User: An arginine on a loop, next to a run of strand valines, marks this site on a DUF5615 domain-containing protein from a Flavobacteriales bacterium. What makes a nanobody suit it?

Target: MRFVADECLDARIIKRLVVDGHDLVVVRTELTGRKDEDVLRITRDRDAMLITEDKDFGELVFRLKAVHAGVVLVRMHGLTGAEQAQRVSQAVKDHGAELLNAFTVITGKRLRIRRG

Starting nanobody: DVQLVESGGGLVQPGGSLRLSCAASGRTSRILMMGWFRQAPGKAREFVVAIYGDIEFDDAVSLEGRFTISRDNAKNTVYLQINSLRPEDTAVYYCASKGPFTTIGSLGPESFGYWGQGTLVTVSS

Predicted starting complex, target first:
């Protein structure tokens, strides 16, 4: 599966998705506060799923249908990076194609998938 | 642009250890990942290890865990610790970096945008 994240996503989640065999691009803007535009452009260009810890950005992107493949929002602040990485890995394995064209929220207690 | 300068190479005996340094300067805010490659005479340049944040990417099976990367963010410097040196580790070691728009799991030399000049490590009895 193809993912795009910004540099704020926990590095352990990023490594785990790479080890699982996913194609993952991290976007770091050198500038300006236009990170959101760069993230969106790269995500669309790659037909990738957005993975983010930013609730407001994730909801806006999905509501505006700014990316085709869907959004994964990670909200696991009480867990270690390793625990978060395991849960993200498991969610992608368990739900696969159900994540496409969906807004998925992963928390410490549950996973929710909302379709269009 | 980013400039990378390696140091620490030299002649060492088998079984010894060596620490290489790579200092980054210029537009260091563009650096997403830093890593080490090596090129033995007559061979292709090969990936050794890289670091993203505090997370290491390596081929520990092939390199038997003998190569460790670390990072000093205050100095924009990464280090390569090489332990239990063997004659086959003889190579020019290159520091390289990735910019902000790249696939993290792609570790071939074509995915790294900036390169140092290299530092020679010679392992001989």
């Amino acid at each position: 599966m193809r993912f795009v994240a910004d540099e704020c996503l926990d590095a352990r989640i990023i490594k785990r998705l790479v080890v699982d065999g996913h194609d993952l691009v991290v976007v770091r803007t050198e500038l300006t506060g236009r990170k959101d535009e760069d993230v969106l452009r790269i995500t669309r260009d790659r037909d990738a799923m957005l993975i983010t810890e930013d609730k407001d950005f994730g909801e806006l992107v999905f509501r505006l249908k700014a990316v085709h493949a869907g959004v994964v929002l990670v909200r696991m602040h009480g867990l270690t990076g390793a625990e978060q990485a395991q849960r993200v890995s498991q969610a992608v394995k368990d739900h696969g194609a159900e994540l496409l064209n969906a807004f998925t929220v992963i928390t410490g207690k549950r996973l929710r998938i909302r379709r269009g | 642009d980013v400039q990378l300068v390696e140091s620490g190479g030299g002649l060492v005996q088998p079984g010894g250890s060596l620490r290489l340094s790579c200092a980054a300067s210029g537009r260091t805010s563009r650096i997403l990942m830093m890593g080490w490659f090596r090129q033995a005479p007559g061979k292709a340049r090969e990936f050794v290890v890289a670091i993203y944040g505090d997370i290491e990417f390596d081929d520990a099976v092939s390199l038997e865990g003998r190569f460790t990367i670390s990072r000093d963010n205050a100095k924009n410097t990464v280090y390569l610790q090489i332990n239990s040196l063997r004659p086959e580790d003889t190579a020019v070691y290159y520091c390289a970096s990735k910019g902000p728009f790249t696939t993290i799991g792609s570790l071939g030399p074509e995915s790294f945008g900036y390169w140092g000049q290299g530092t020679l490590v010679t392992v001989s009895s």

Model: We can compare candidates, each carrying nanobody mutations, with the baseline, the best design so far. Every structure and every effect on binding here is a computer model's judgment of the interface, not a measurement. Numbering is sequential along each chain, not an antibody scheme.

User: What does tyrosine 52 to glutamine do in CDR2?

Model: It is predicted to weaken binding greatly. Tyr52 rests against the target's Ala11, Ile14 and Val26, and with glutamine the model cannot place the nanobody reliably. A flexible polar side chain probably covers that nonpolar patch less well than a ring.

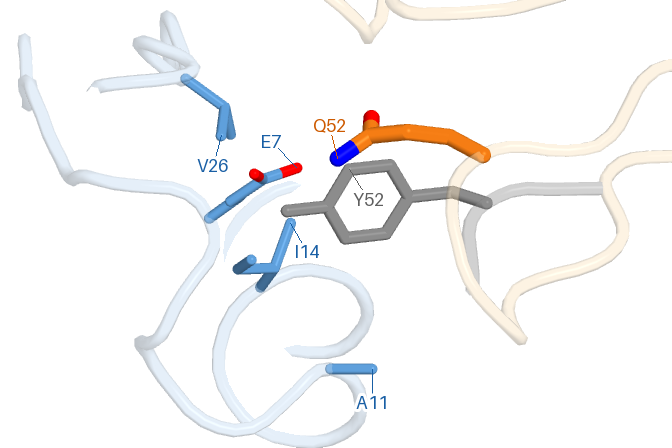
Tyrosine 52 to glutamine near target Ala11, Ile14 and Val26, with the old side chain gray, the new one orange and target residues blue. Only one of the repeated predictions is pictured each time, with dashes for its possible hydrogen bonds; only those that persist from model to model count as bonds in the text.

User: And tyrosine 52 to arginine?

Model: This candidate is also expected to be a much weaker binder, with no dependable docked structure. Arginine has length but brings charge to the same patch, again suggesting that the ring matters.

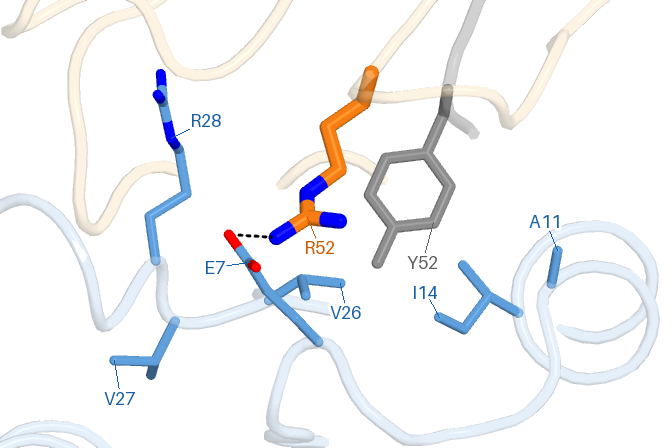
Tyrosine 52 to arginine, with target Glu7, Ala11, Ile14 and Val26.

User: What about threonine 102 to serine, in CDR3?

Model: Predicted binding is about the same, so threonine stays. Thr102 only grazes the target's Leu24 to Val26 strand, while serine makes a backbone hydrogen bond to Val26. Neither that bond nor the lost methyl group seems to shift the balance.

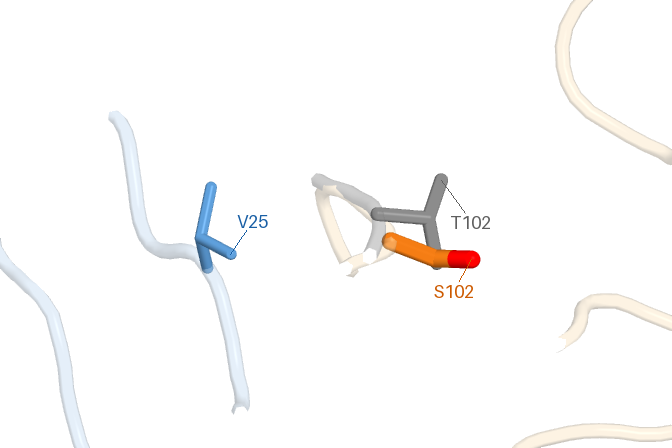
Threonine 102 to serine beside target Val25.

User: How does phenylalanine 101 to valine fare?

Model: It is predicted to bind better and becomes the baseline. Phe101 touches the target's Val27, Asp38 and Ile42; valine keeps the nonpolar partners and leaves the aspartate. Binder Thr102 also gains a backbone hydrogen bond to target Val26. The smaller side chain may let CDR3 settle against the strand, though that bond also appears with Ser102 without a benefit.

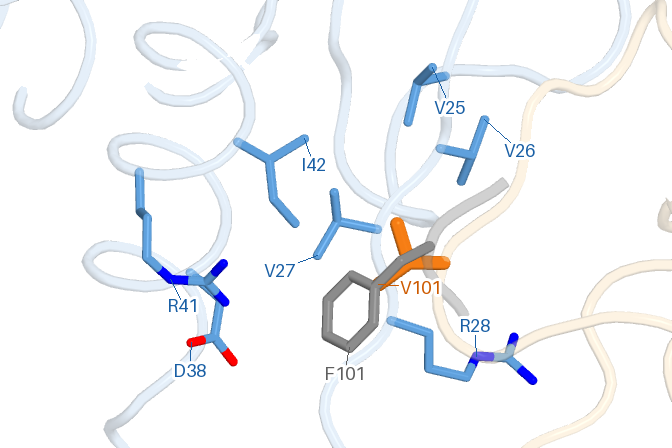
Phenylalanine 101 to valine among target Val27, Asp38 and Ile42.

User: What happens with proline 100 to tryptophan?

Model: The mutation is predicted to weaken binding. Pro100 lies against target Arg28, and their backbones hydrogen-bond. Tryptophan keeps both interactions and adds target Val27, so the contacts don't explain the decline.

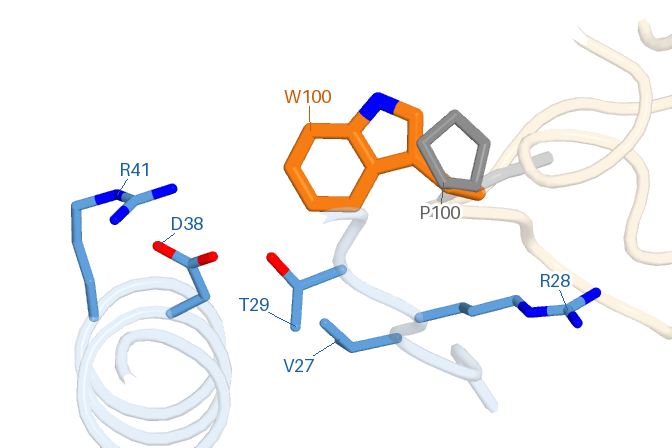
Proline 100 to tryptophan near target Val27 and Arg28.

User: And valine 101 to lysine?

Model: Binding is predicted to be far worse. Lysine still reaches target Ile42 but loses Val27. A compact hydrophobic group probably fits between them better than a long, charged one.

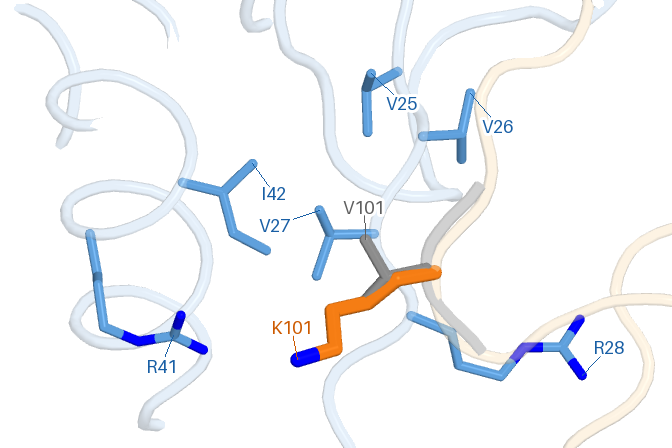
Valine 101 to lysine, with target Val27, Arg41 and Ile42.

User: Suppose we combine serine 29 to methionine, isoleucine 55 to tyrosine, valine 101 to leucine and threonine 103 to serine?

Model: That candidate is expected to be a much weaker binder, and its placement is uncertain. In the baseline, Ser29 makes a backbone hydrogen bond to target Arg28, Ile55 leans on the helix at Ala11, Arg12 and Lys15, Val101 meets Val27 and Ile42, and Thr103 skims the strand. Larger side chains could crowd these spots, but no single mutation can be blamed.

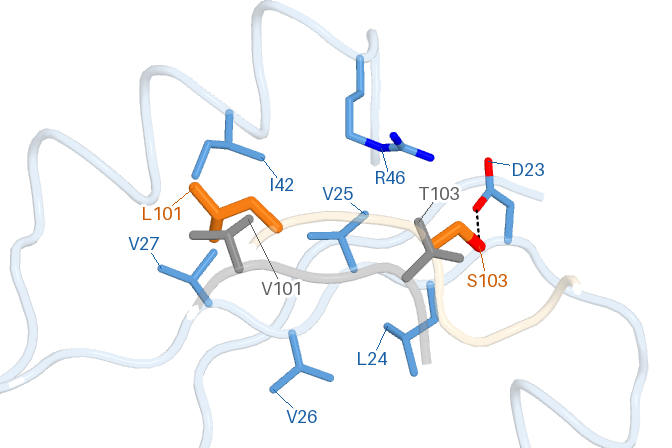
Valine 101 to leucine and threonine 103 to serine, with target Val25, Val27 and Ile42.

User: What of leucine 32 to phenylalanine, aspartate 54 to threonine, phenylalanine 57 to tyrosine and threonine 103 to methionine?

Model: Together they are predicted to weaken binding sharply. Position 32 still touches target Val26 and Arg28, position 57 keeps Lys15 and Val18, and Met103 adds packing on Asp23 and Val25. But Asp54's salt bridge to target Arg12 disappears, and binder Tyr52 leaves target Val26. Either loss could contribute.

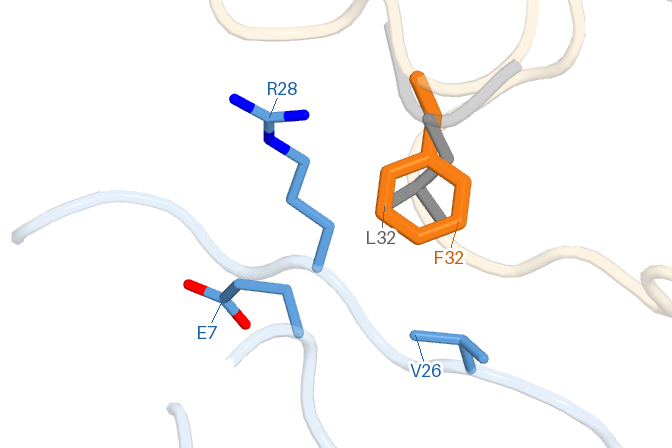
Leucine 32 to phenylalanine near target Glu7, Val26 and Arg28.

User: How about arginine 30 to lysine, isoleucine 31 to valine, threonine 102 to glutamate and glycine 105 to serine?

Model: The set is predicted to bind far worse. Binder Arg30's salt bridge to target Glu30 goes, as does Ile31's backbone hydrogen bond to target Arg28. Glu102 keeps the backbone bond to target Val26. Ser105 gains the target's Val18 and a hydrogen bond to Asp23, yet binder Ile104 loses target Ile14 and Val18. The new contacts apparently cannot offset the losses.

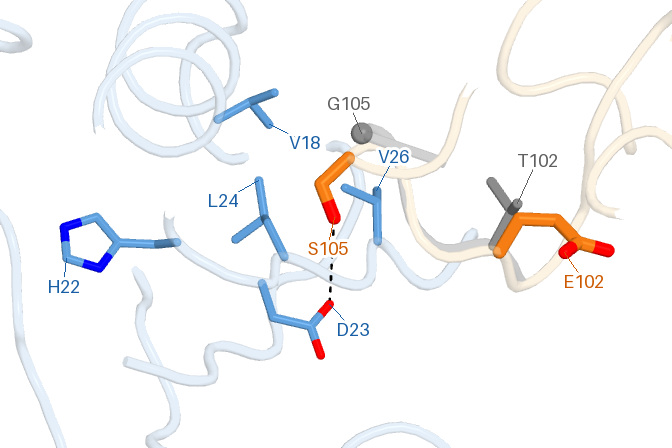
Threonine 102 to glutamate and glycine 105 to serine, with target Val18, Asp23 and Val26.

User: And tyrosine 52 to arginine with proline 100 to tryptophan, valine 101 to glutamate and threonine 102 to valine?

Model: A much weaker binder is expected, with no trustworthy arrangement to inspect. The first two mutations are each unfavorable alone, and glutamate puts charge where valine meets target Val27 and Ile42. The effect of Val102 cannot be separated.

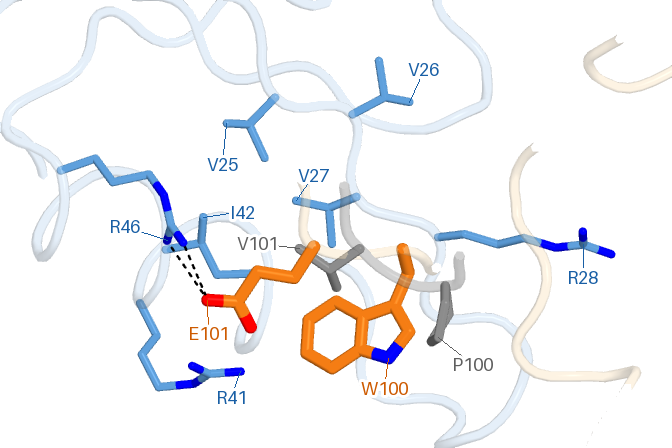
Proline 100 to tryptophan and valine 101 to glutamate, with target Val27, Arg28 and Ile42.

User: What does arginine 27 to tyrosine do in CDR1?

Model: It is predicted to weaken binding greatly, and the docking becomes uncertain. Binder Arg27 forms a salt bridge with target Glu30. Neutral tyrosine cannot, which plausibly costs this baseline an anchor.

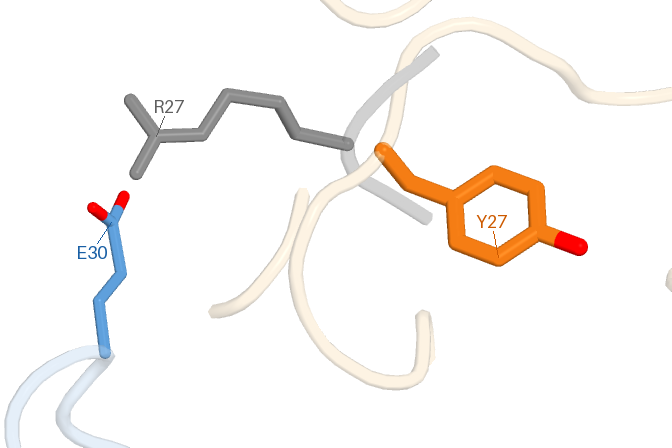
Arginine 27 to tyrosine, overlaid on the baseline's pose beside target Glu30.

User: What about leucine 32 to phenylalanine by itself?

Model: This candidate is predicted to bind much worse. Leu32 touches target Val26 and Arg28, whereas phenylalanine keeps only Arg28. Binder Tyr52 also loses target Val26, and binder Phe57 loses target Val18. The ring may push CDR2 away, and could account for much of the decline in the earlier combination containing it.

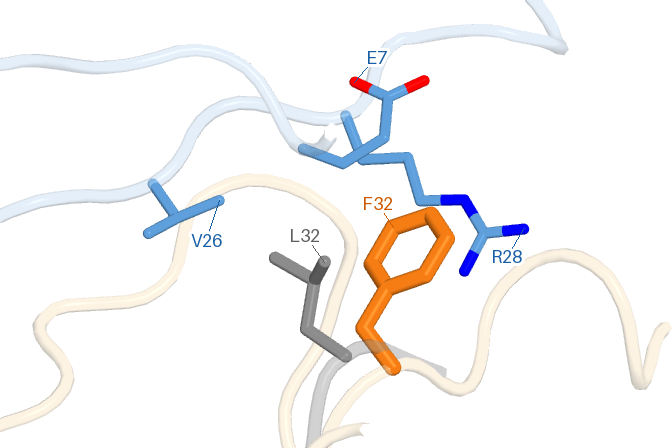
Leucine 32 to phenylalanine alone, with target Glu7, Val26 and Arg28.

User: And isoleucine 104 to arginine, in CDR3?

Model: Binding is predicted to be far weaker, and the model settles on no convincing complex. Ile104 nestles among the target's Ile14, Val18 and Val26, between helix and strand, while its backbone hydrogen-bonds to Leu24. Burying a large, charged group there is probably costly.

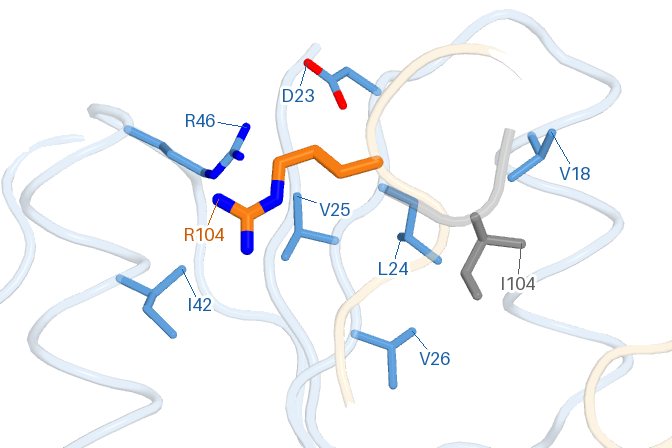
Isoleucine 104 to arginine, overlaid on the baseline's pose near target Val18, Leu24 and Val26.

User: What follows from serine 29 to valine, arginine 30 to tyrosine, tyrosine 52 to asparagine and phenylalanine 57 to serine?

Model: The result is expected to be a far weaker binder, without a reliable pose. Ser29's backbone bonds to target Arg28 in the baseline, and valine's effect on that is unknown. The other mutations remove the charge facing target Glu30 and the CDR2 rings covering target Ile14 and Val18, so several causes are plausible.

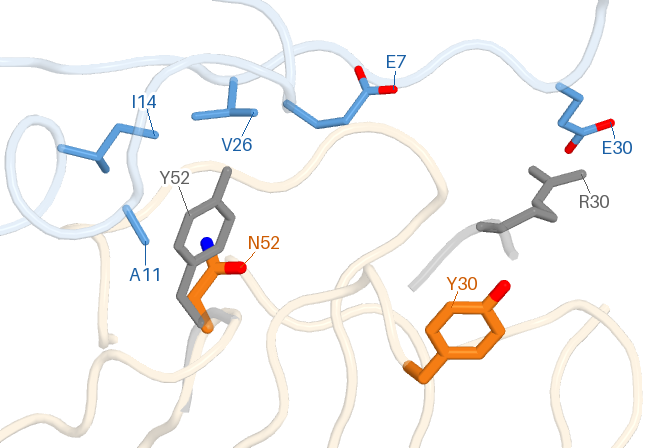
Tyrosine 52 to asparagine and arginine 30 to tyrosine, overlaid on the baseline's pose with target Ile14, Val26 and Glu30.

User: How do serine 29 to threonine, leucine 32 to isoleucine, proline 100 to glycine and valine 101 to arginine do?

Model: They are predicted to weaken binding substantially. Thr29 and Ile32 preserve the old contacts, but Gly100 loses its hold on target Arg28. Arg101 forms a salt bridge with target Asp38, yet sits near the like charge of Arg41 and gives up Val27. The backbone bond to target Val26 shifts from binder position 102 to 101, binder Thr103 bonds to target Asp23, and binder Ile104 leaves target Ile14. CDR3 seems to trade nonpolar fit for polar contacts.

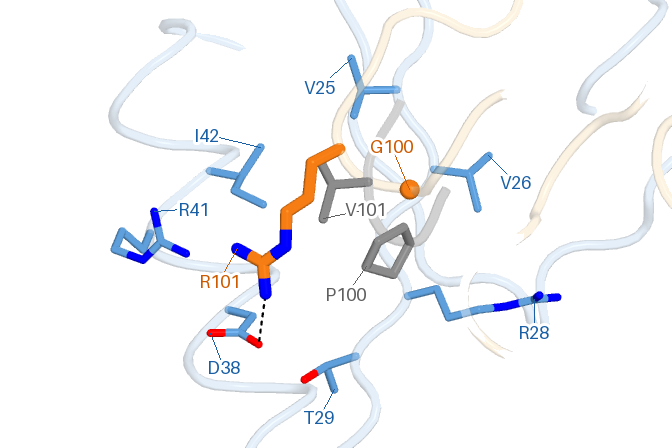
Valine 101 to arginine and proline 100 to glycine, with target Arg28, Asp38 and Arg41.

User: What about leucine 32 to alanine, isoleucine 55 to valine, proline 100 to tryptophan and isoleucine 104 to valine?

Model: This candidate is expected to be a stronger binder, and all four mutations enter the baseline. Val55 and Val104 keep the isoleucines' contacts. Ala32 lets go of target Val26 and Arg28, while Trp100 covers both and reaches Glu7, though without proline's backbone bond. Alanine may make room for tryptophan, which is unfavorable alongside Leu32, but the gain belongs to the set.

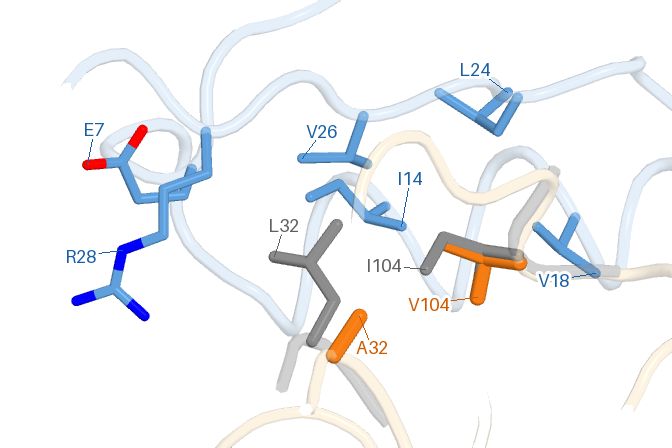
Isoleucine 104 to valine and leucine 32 to alanine, with target Ile14, Val18, Val26 and Arg28.

User: And tyrosine 52 to arginine, aspartate 54 to asparagine, glutamate 56 to aspartate and threonine 102 to alanine?

Model: The combination is predicted to bind far worse, and no credible complex emerges. It repeats the unfavorable Arg52 and removes the charge paired with target Arg12. Positions 56 and 102 make backbone hydrogen bonds to target Lys15 and Val26 in the baseline, and their mutations cannot be judged separately.

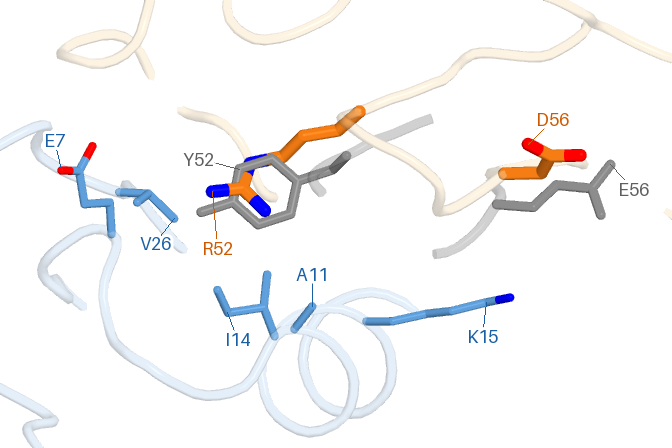
Tyrosine 52 to arginine and glutamate 56 to aspartate, with target Ala11, Ile14 and Lys15.

User: What does tryptophan 100 to proline do?

Model: Predicted binding is essentially unchanged, so tryptophan stays. Proline gives up target Glu7 and Val26 but restores the backbone bond to target Arg28, which binder Ile31 and Ala32 now also contact. Tryptophan therefore appears unnecessary for the preceding gain, pointing to the smaller side chains at 32, 55 and 104, singly or together.

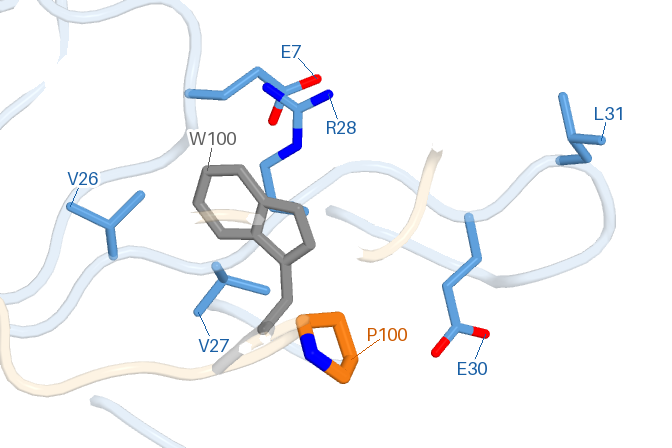
Tryptophan 100 to proline near target Glu7, Val26 and Arg28.

User: Which design is best overall, and what does this target want?

Model: The design with Ala32, Val55, Trp100, Val101 and Val104 is predicted to bind far better than the start, with a confidently modelled interface.

Its sequence: DVQLVESGGGLVQPGGSLRLSCAASGRTSRIAMMGWFRQAPGKAREFVVAIYGDVEFDDAVSLEGRFTISRDNAKNTVYLQINSLRPEDTAVYYCASKGWVTTVGSLGPESFGYWGQGTLVTVSS

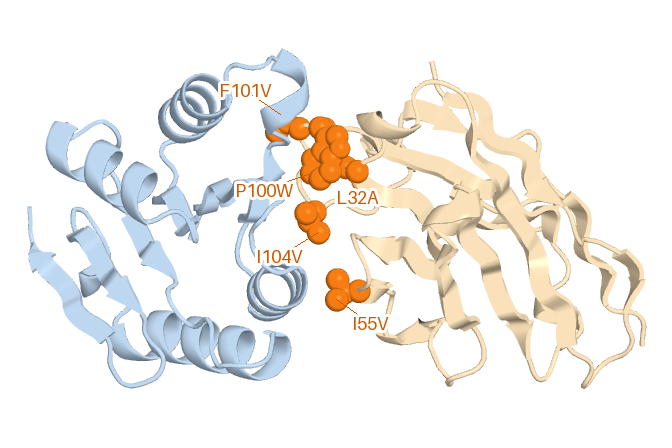
The whole final complex, with the target pale blue, the nanobody pale orange and side chains that differ from the start as orange spheres.

The predictions favor compact hydrophobic side chains in CDR3: binder Val101 against target Val27 and Ile42, and binder Val104 against target Ile14, Val18 and Val26. Backbone hydrogen bonds from binder 102 and 104 fasten the loop to the target strand.

In CDR2, they favor keeping Tyr52 on the nonpolar patch, with Val55 and Phe57 along the target helix and Asp54 paired with target Arg12. With binder Ala32, either proline or tryptophan at 100 suits target Arg28. Binder Arg27 appears important in an earlier baseline, although the final interface shows no salt bridge to target Glu30.

They disfavor charge at binder positions 52, 101 and 104, glutamine at 52, and phenylalanine at 32. New polar contacts do not appear to compensate for disturbed hydrophobic packing.